# Reading an antibody interface on a Kurthia SH3b protein

The target, an SH3b domain-containing protein from Kurthia: MANRQTLSDIVTDCFKEQLMTNYVAKNPVYVRSGPGTGYEALGYLEKDEVVGVFCTAGAWCKVQFHHQIGYVNKLYLQELS

The starting antibody Fv: VH: EVQLQQSGTVLARPGASVKMSCKASGYTFTDYDIHWVKQRPGQGLEWIGTISPGSGVTSYNQKFKGKAKLTAVTSASTAYMEVSSLTNEDSAVYYCTRIPDGDYDKNAYWGQGTSVTVSS VL: DVLMTQTPLSLPVSLGDQASISCRSSQSLELKPNLFILEWYLQKPGQSPKLLIYKASDRASGVPDRFSGSGSGTDFTLKISRVEAEDLGVYYCFQTKKKPTFGGGTKLEIK

Predicted structure:
């Protein structure tokens, strides 16, 4: 209850259609259709593969995956600077 | 060392609710999802749902929507599951688990289970 | 939902035998060529499940090499090359390609 925040908390870093920042996969990882491992897997990132990240909510990054939106656990990603 | 420590055995009456806990240690709690799994006596494993602790986002097996409610308290590194409107069919061992989502960690971690017995 | 069908339901063996357990899914578990989101777990009597295999064929840390996973698409197999007493219990396949589901289990027991 206390930690189930409003949609505004989820959206603070996940503004719709924001500019993407490039990240690289530190380890191979699944790309999910929603922000959790209970959601369907869409694909797989190989080590060193680059993806554009729109935002991060909790442990999950919203990413551009091919021609669709995907979600990747941020533990597997590193920001390119 | 990664551990998931679950709350103790529950004896409950039909119609009541039970809220059980899964305390994580040995890793950053908000980095990984927690899955909940039901096992009736002598029966197989059944997935209930998943919670991402950092965001509170959940995904449920349709069978358990409205029956189970998953929450997490990040400051306590603890996930919770509440099972409501208990019947005999809810008598089971309930597990929490953290499973791999790629090649970073090559293990799964399970709590020891919480036994719930519903009897009149 | 993805239905996971395991066969056999019970597998009696002698120590030292090879054992083979099948898991069939109602939908493909292929994420990309040669990558399948299929796990195998062993639950020994009175214990929590333990991960044996992930990605259909990769052994989890600490799992002996007598355990091997294979298969593709909708058909998967777990093999134990030489069954030991510590291998007794119920084996479950598990997929997270879609909403997670378990197979019904295969009980490995001594004749």
């Amino acid at each position: 209850m206390a930690n189930r925040q409003t949609l505004s908390d989820i959206v603070t870093d996940c503004f719709k259609e924001q500019l993407m920042t490039n990240y690289v996969a530190k380890n191979p990882v699944y790309v999910r259709s929603g922000p959790g491992t209970g959601y369907e897997a869409l694909g797989y990132l190989e080590k060193d593969e680059v993806v554009g990240v729109f935002c991060t909510a909790g442990a999950w990054c919203k990413v551009q995956f091919h021609h669709q939106i995907g979600y990747v656990n941020k533990l597997y990603l590193q920001e390119l600077s | 060392e990664v551990q998931l420590q679950q709350s103790g055995t529950v004896l409950a009456r039909p119609g009541a609710s039970v809220k059980m806990s899964c305390k994580a240690s040995g890793y950053t709690f908000t980095d990984y999802d927690i899955h909940w799994v039901k096992q009736r006596p002598g029966q197989g494993l059944e997935w209930i749902g998943t919670i991402s602790p950092g965001s509170g986002v959940t995904s449920y097996n349709q069978k358990f929507k409205g029956k189970a409610k998953l929450t997490a308290v990040t400051s306590a590194s603890t996930a919770y599951m509440e099972v409501s409107s208990l019947t005999n069919e809810d008598s089971a061992v309930y597990y929490c688990t953290r499973i791999p989502d790629g090649d970073y960690d090559k293990n799964a971690y399970w709590g020891q289970g919480t036994s719930v017995t519903v009897s009149s | 939902d993805v239905l996971m069908t395991q066969t056999p339901l019970s597998l009696p063996v002698s120590l030292g035998d090879q054992a083979s357990i099948s898991c069939r899914s109602s939908q493909s578990l292929e994420l990309k060529p040669n990558l399948f989101i299929l796990e195998w777990y062993l639950q020994k009597p009175g214990q929590s499940p333990k991960l044996l295999i992930y990605k259909a064929s990769d052994r989890a840390s600490g799992v002996p090499d007598r355990f091997s996973g294979s298969g593709s698409g909708t058909d998967f197999t777990l093999k134990i090359s030489r069954v030991e007493a510590e291998d007794l219990g119920v084996y479950y396949c598990f997929q997270t390609k879609k909403k997670p589901t378990f197979g019904g289990g295969t009980k490995l027991e001594i004749k």

The site spans the target's Asn27–Glu46 stretch, together with Trp60, Asn73, Leu75 and Tyr76. Binder residues are marked HC (heavy chain) or LC (light chain) and numbered sequentially along each chain; unmarked residues belong to the target. All structures and binding changes here come from computation, not laboratory measurement.

## 1. HC D31N

HC Asp31, in CDR-H1, hydrogen-bonds to Asn73 through its backbone. Would asparagine be a step backward? No, predicted binding stands still. The bond survives, as suits a backbone contact, and added packing on Leu75 brings no evident gain.

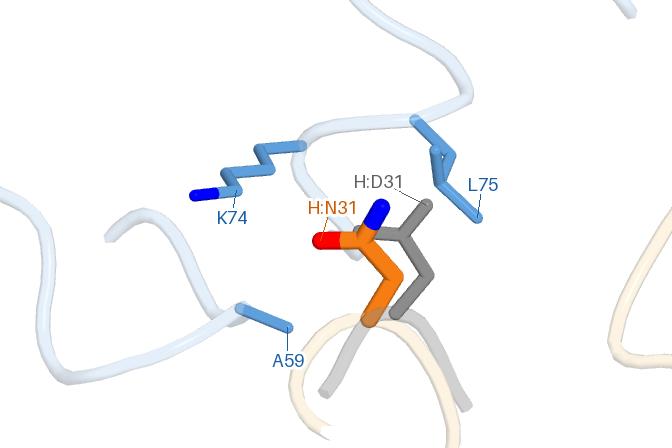
HC D31N near Ala59, Lys74 and Leu75, with the old side chain gray, the new one orange and target residues blue. The close-ups each come from a single predicted structure, whose polar contacts are dashed; some don't hold up in repeat predictions, and the text doesn't count them.

## 2. HC S59A

HC Ser59, in CDR-H2, rests against Gly38 and Tyr39. Does alanine help, hurt or do neither? The prediction is neutral. Both contacts remain, suggesting that the hydroxyl is dispensable.

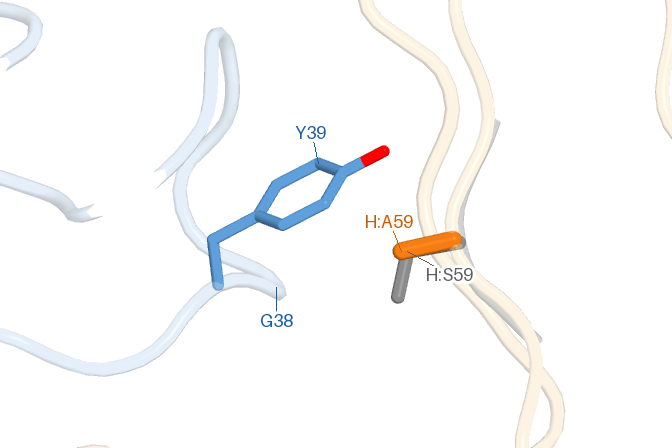
HC S59A beside Gly38 and Tyr39.

## 3. LC L35W

LC Leu35, in CDR-L1, lies against Tyr44. Would you expect tryptophan to loosen the hold? Yes, the modelled hold loosens. The ring also reaches Pro28 and Tyr30, but the backbone hydrogen bonds from HC Asp101 to Tyr30 and HC Gly102 to Tyr76 disappear. Its bulk may displace CDR-H3.

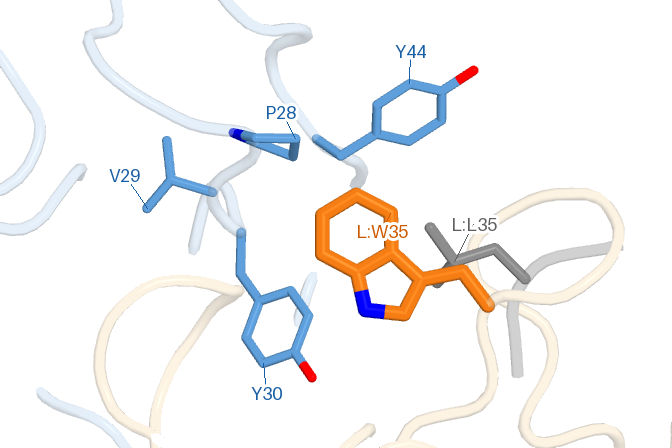
LC L35W with Pro28, Tyr30 and Tyr44.

## 4. HC S59V

Where does valine, replacing HC Ser59 against Gly38 and Tyr39, land relative to the running best? Above it in predicted binding, so it is carried forward. Valine touches the same residues, although HC Thr58 loses its bond to Tyr39 and HC Asp33 its packing on Trp60. A branched nonpolar side chain probably covers this patch better than serine or alanine.

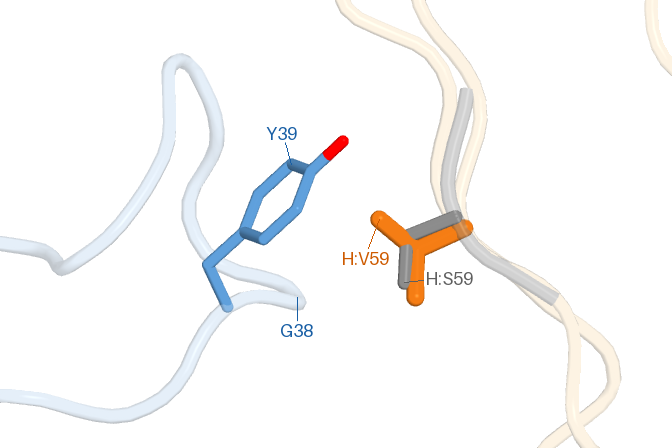
HC S59V beside Gly38 and Tyr39.

## 5. HC D101W

HC Asp101, in CDR-H3, forms a salt bridge with Arg32, shares a backbone bond with Tyr30 and packs against Tyr30 and Thr37. Which should bind more strongly, the tryptophan variant or the running best? The running best, by a wide predicted margin. Tryptophan touches Thr37, Trp60, Asn73 and Tyr76 but gives up both polar links. Extra surface apparently cannot replace a well-placed charge.

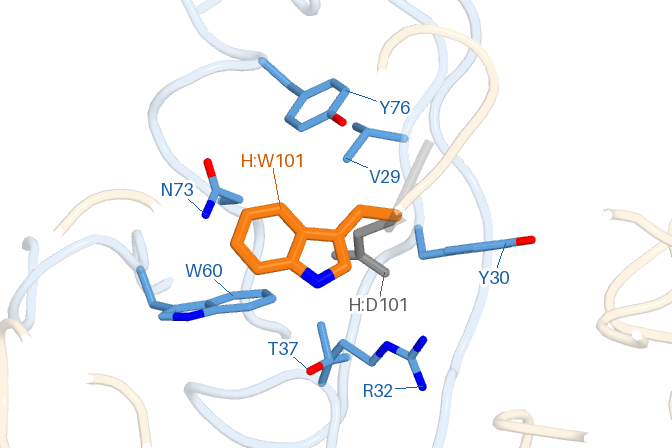
HC D101W among Tyr30, Arg32, Thr37, Trp60, Asn73 and Tyr76.

## 6. HC V59Y + HC Y104F + LC L31T

HC Val59 covers Gly38 and Tyr39; HC Tyr104 meets Asn27, Leu75 and Tyr76; LC Leu31 spans Tyr30 and Ala41 through Tyr44. What would you expect from replacing all three? Weaker predicted binding. Both new rings keep the old partners, but LC Thr31 touches only Gly43, and HC Val57 leaves Tyr39. Lost packing may matter, though no substitution is isolated.

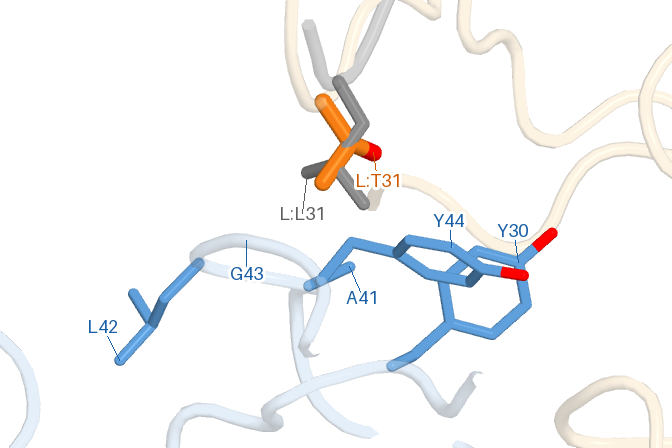
LC L31T with Tyr30 and Ala41 through Tyr44.

## 7. HC T50V + HC S52T + LC I37R

HC Thr50 grazes Thr37 and Gly38, HC Ser52 bonds to the Pro35 backbone, and LC Ile37 leans on Tyr30. Is this variant a step backward? Yes, a large one in the prediction. The substituted HC positions keep their contacts. LC Arg37 bonds to Tyr30 but sits near Arg32, while HC Asp101 loses Tyr30. Repulsion between the arginines is one plausible contributor.

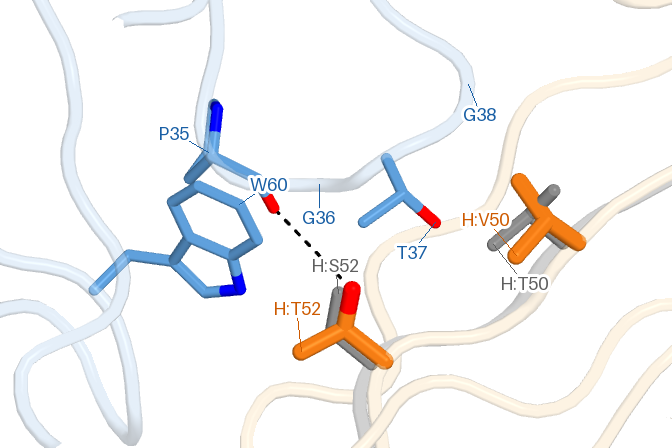
HC S52T and HC T50V near Pro35, Thr37, Gly38 and Trp60.

## 8. HC G56P + HC V59I + HC G102D

HC Gly56 has no lasting contact, HC Val59 covers Gly38 and Tyr39, and HC Gly102 bonds through its backbone to Tyr76. Helpful, harmful or neutral? Harmful to computed binding. Proline makes no steady contact, and isoleucine keeps valine's partners. HC Asp102 bonds to Asn27 and packs against Val29 and Tyr76, but the backbone bond to Tyr76 goes, as does the grip of HC Asp101 on Tyr30. CDR-H3 may have shifted.

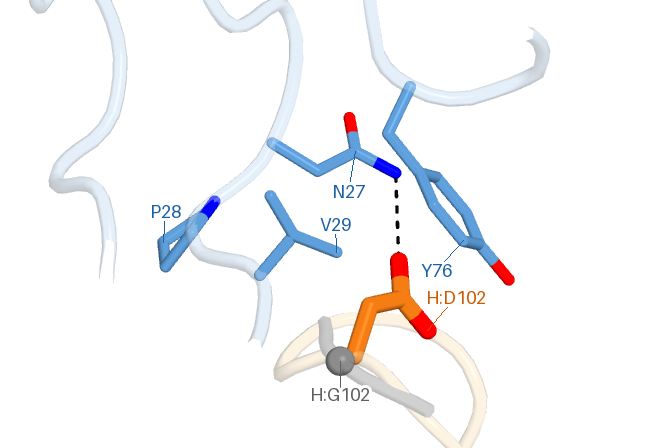
HC G102D with Asn27, Val29 and Tyr76.

## 9. HC G54A + HC V59I + HC G102K

HC Gly54 only brushes Gly58, while HC Val59 still covers Gly38 and Tyr39 and HC Gly102 bonds to Tyr76. Should these substitutions loosen the hold? Yes, the predicted hold loosens greatly. Alanine packs against Gly58, isoleucine keeps both partners, and lysine reaches Val29 and bonds to Tyr76. Yet the bonds from HC Asp101 to Tyr30 and HC Asp33 to Trp60 vanish. A side chain at HC 102 is again a suspect, though not the only one.

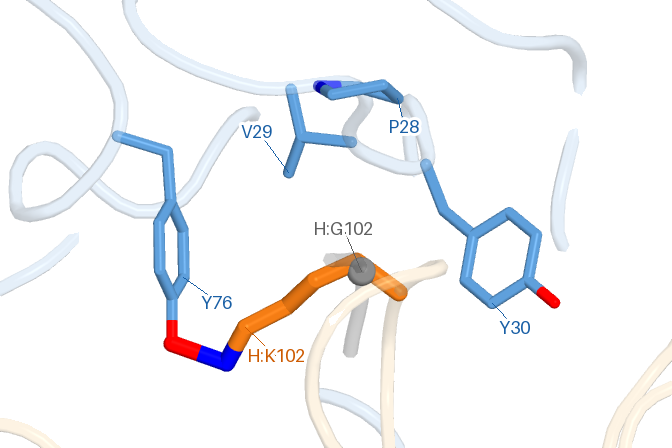
HC G102K with Val29, Tyr30 and Tyr76.

## 10. HC G102M

Here HC Gly102, with its backbone bond to Tyr76, is replaced alone. Where does methionine land? Below the running best in computed binding. It touches Val29, but CDR-H3 loses its backbone bonds to Pro28, Tyr30 and Tyr76. Acidic, basic and nonpolar replacements all coincide with losing the Tyr30 bond, suggesting that the loop needs glycine's small size or flexibility.

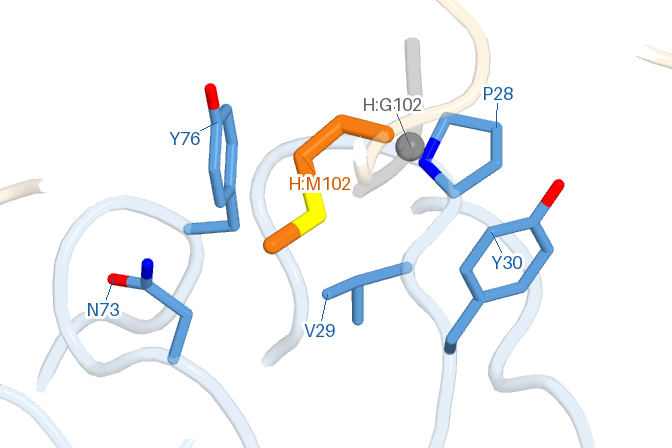
HC G102M with Pro28, Val29, Tyr30 and Tyr76.

## 11. HC Y32N + HC D103N + LC K55R

HC Tyr32 lies on Leu75, HC Asp103 packs against Pro28 and shares a backbone bond with it, and LC Lys55 bonds to Tyr44. Which ranks higher, variant or running best? The running best is predicted to bind more strongly. The last two positions keep their contacts, but HC Asn32 loses Leu75, and HC Asp101 trades Tyr30 for Tyr76. Either lost packing or the rearranged loop could contribute.

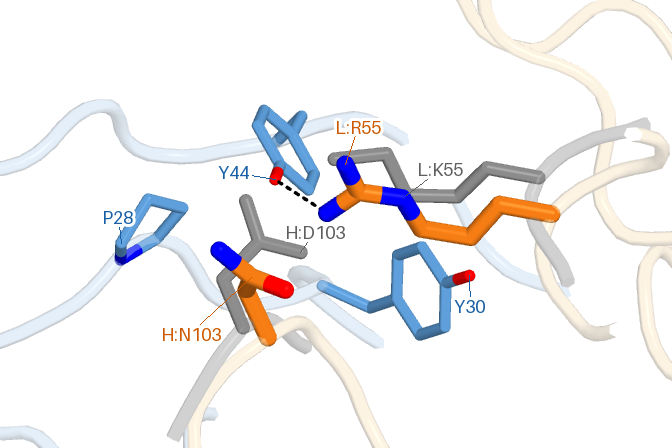
HC D103N and LC K55R with Pro28, Tyr30 and Tyr44.

## 12. HC Y104V + LC F36Y + LC K97N

HC Tyr104 meets Asn27, Leu75 and Tyr76; LC Phe36 skims Tyr30; LC Lys97 pairs with Glu40 and bonds to the Ala41 backbone. What should follow from these substitutions? Expect weaker binding. Valine no longer reaches Leu75, tyrosine still only skims Tyr30, and asparagine drops the salt bridge. CDR-H3 also loses its bonds to Tyr30 and Tyr76, so the cost may be shared.

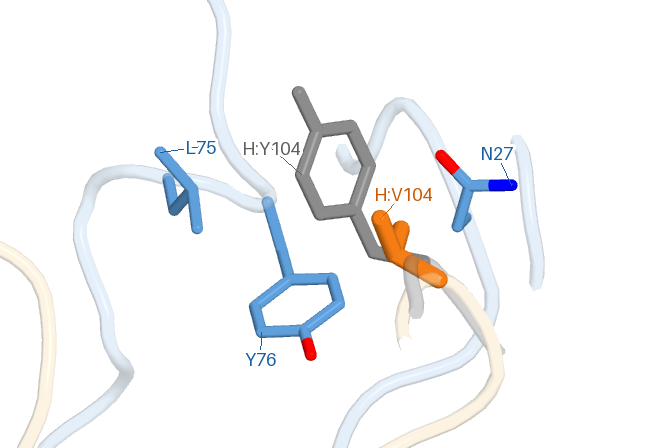
HC Y104V with Asn27, Leu75 and Tyr76.

## 13. HC D103N

HC Asp103, which packs against Pro28 and bonds to its backbone, now changes alone. Is asparagine a step backward? Yes, predicted binding worsens. The packing stays, but the loop's backbone bonds to Pro28, Tyr30 and Tyr76 go. Aspartate may help shape the loop, although its contacts do not reveal how.

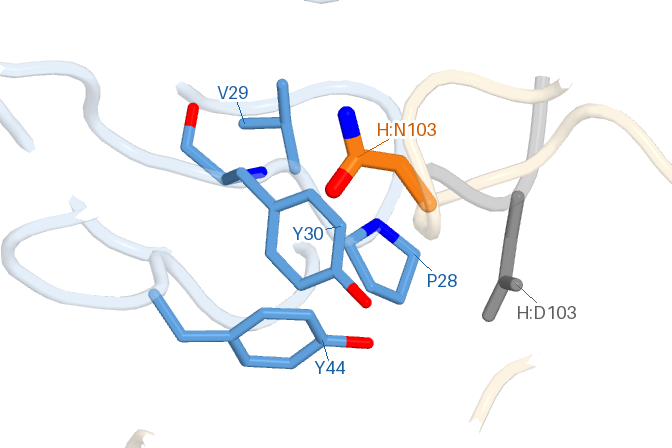
HC D103N near Pro28, Val29 and Tyr30.

## 14. HC D33M + HC G56Q + LC P100V

HC Asp33 hydrogen-bonds to Thr37 and Trp60, HC Gly56 has no stable partner, and LC Pro100 rests on Gly38. Do the substitutions help, hurt or do neither? They hurt predicted binding severely. The complex cannot be placed reliably, so new contacts are unknown. Methionine cannot reproduce aspartate's hydrogen bonds, a plausible cause that this variant does not isolate.

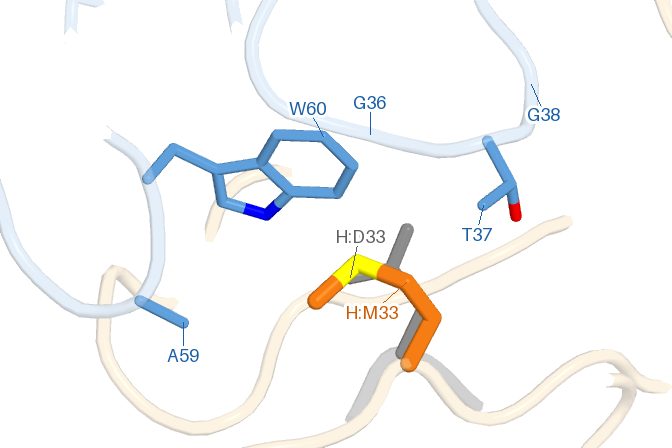
HC D33M near Thr37, Gly38 and Trp60.

## 15. HC V57Y

HC Val57, in CDR-H2, nestles against Pro35 and Tyr39. Would tyrosine loosen the hold? Yes, according to the prediction. It keeps Pro35 but loses Tyr39, perhaps because the ring is too large to settle against both.

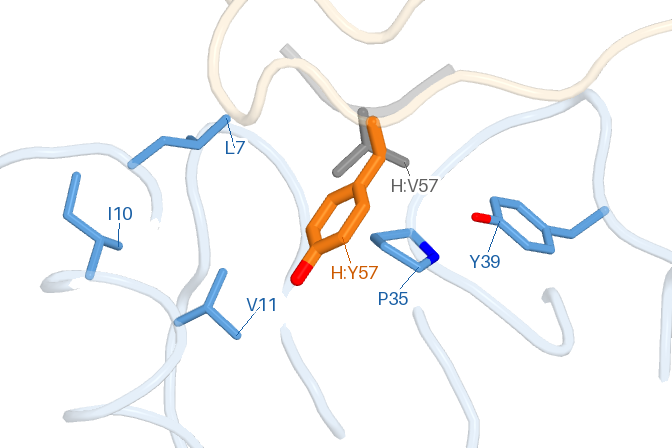
HC V57Y with Leu7, Ile10, Pro35 and Tyr39.

## 16. HC G54A + LC L31V + LC K98G

HC Gly54 brushes Gly58, LC Leu31 spans Tyr30 and Ala41 through Tyr44, and LC Lys98 forms a salt bridge with Glu40. Where does this variant land? Above the running best in predicted binding, so all three substitutions are kept. Alanine packs against Gly58, valine retains only Tyr30 and Gly43, and glycine gives up the salt bridge. LC Lys97 still pairs with Glu40, which may make a second lysine unnecessary. The contacts do not fully explain the gain, and no single substitution can take credit.

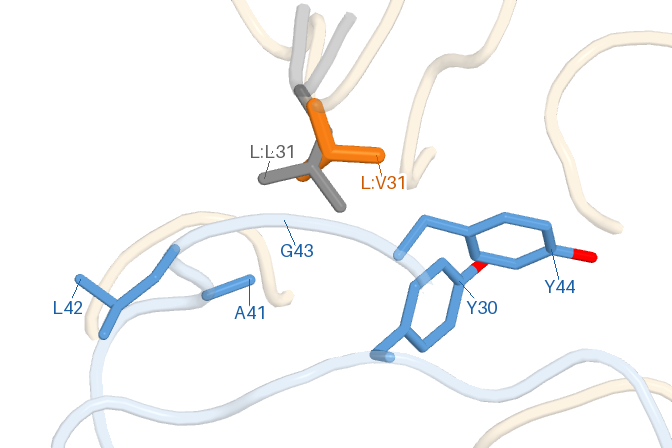
LC L31V with Tyr30 and Ala41 through Tyr44.

## 17. HC T30I

HC Thr30, in CDR-H1, makes only glancing contact with Ala59. Which should bind more strongly, the isoleucine variant or the running best? Neither; they look equivalent in the prediction, and threonine stays. Isoleucine is just as peripheral, which probably explains the indifference.

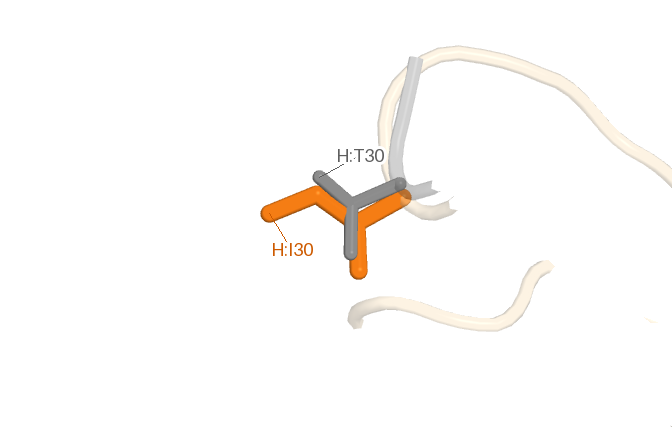
Close-up of HC T30I, with no target residue near enough to be drawn.

## What the target wants

The best design is variant 16, carrying HC G54A + HC S59V + LC L31V + LC K98G. It is predicted to bind better than the start, with a confidently modelled interface.

Its sequence: VH: EVQLQQSGTVLARPGASVKMSCKASGYTFTDYDIHWVKQRPGQGLEWIGTISPASGVTVYNQKFKGKAKLTAVTSASTAYMEVSSLTNEDSAVYYCTRIPDGDYDKNAYWGQGTSVTVSS VL: DVLMTQTPLSLPVSLGDQASISCRSSQSLEVKPNLFILEWYLQKPGQSPKLLIYKASDRASGVPDRFSGSGSGTDFTLKISRVEAEDLGVYYCFQTKGKPTFGGGTKLEIK

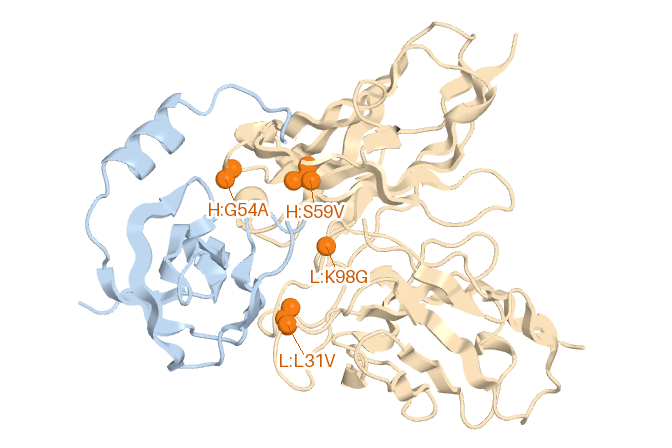
The final complex, with the target pale blue, the binder pale orange and side chains that differ from the start as orange spheres.

The predictions favor keeping HC Asp101, Gly102 and Asp103, which pair a charge with Arg32 and lay backbone bonds along Pro28, Tyr30 and Tyr76. Around Pro35, Gly38 and Tyr39 they favor compact nonpolar side chains, namely valine at HC 57 and 59.

With less certainty, since the evidence comes from combined substitutions, they favor HC Asp33 bonding to Thr37, LC Lys97 facing Glu40, and aromatic rings at HC 32 and 104 against Leu75. Alanine at HC 54, valine at LC 31 and glycine at LC 98 are supported as a set.

They disfavor bulky rings at HC 57, HC 101 and LC 35, replacing the glycine at HC 102, and possibly a positive charge beside Arg32. Added contacts tend not to pay when they cost CDR-H3 its backbone hydrogen bonds.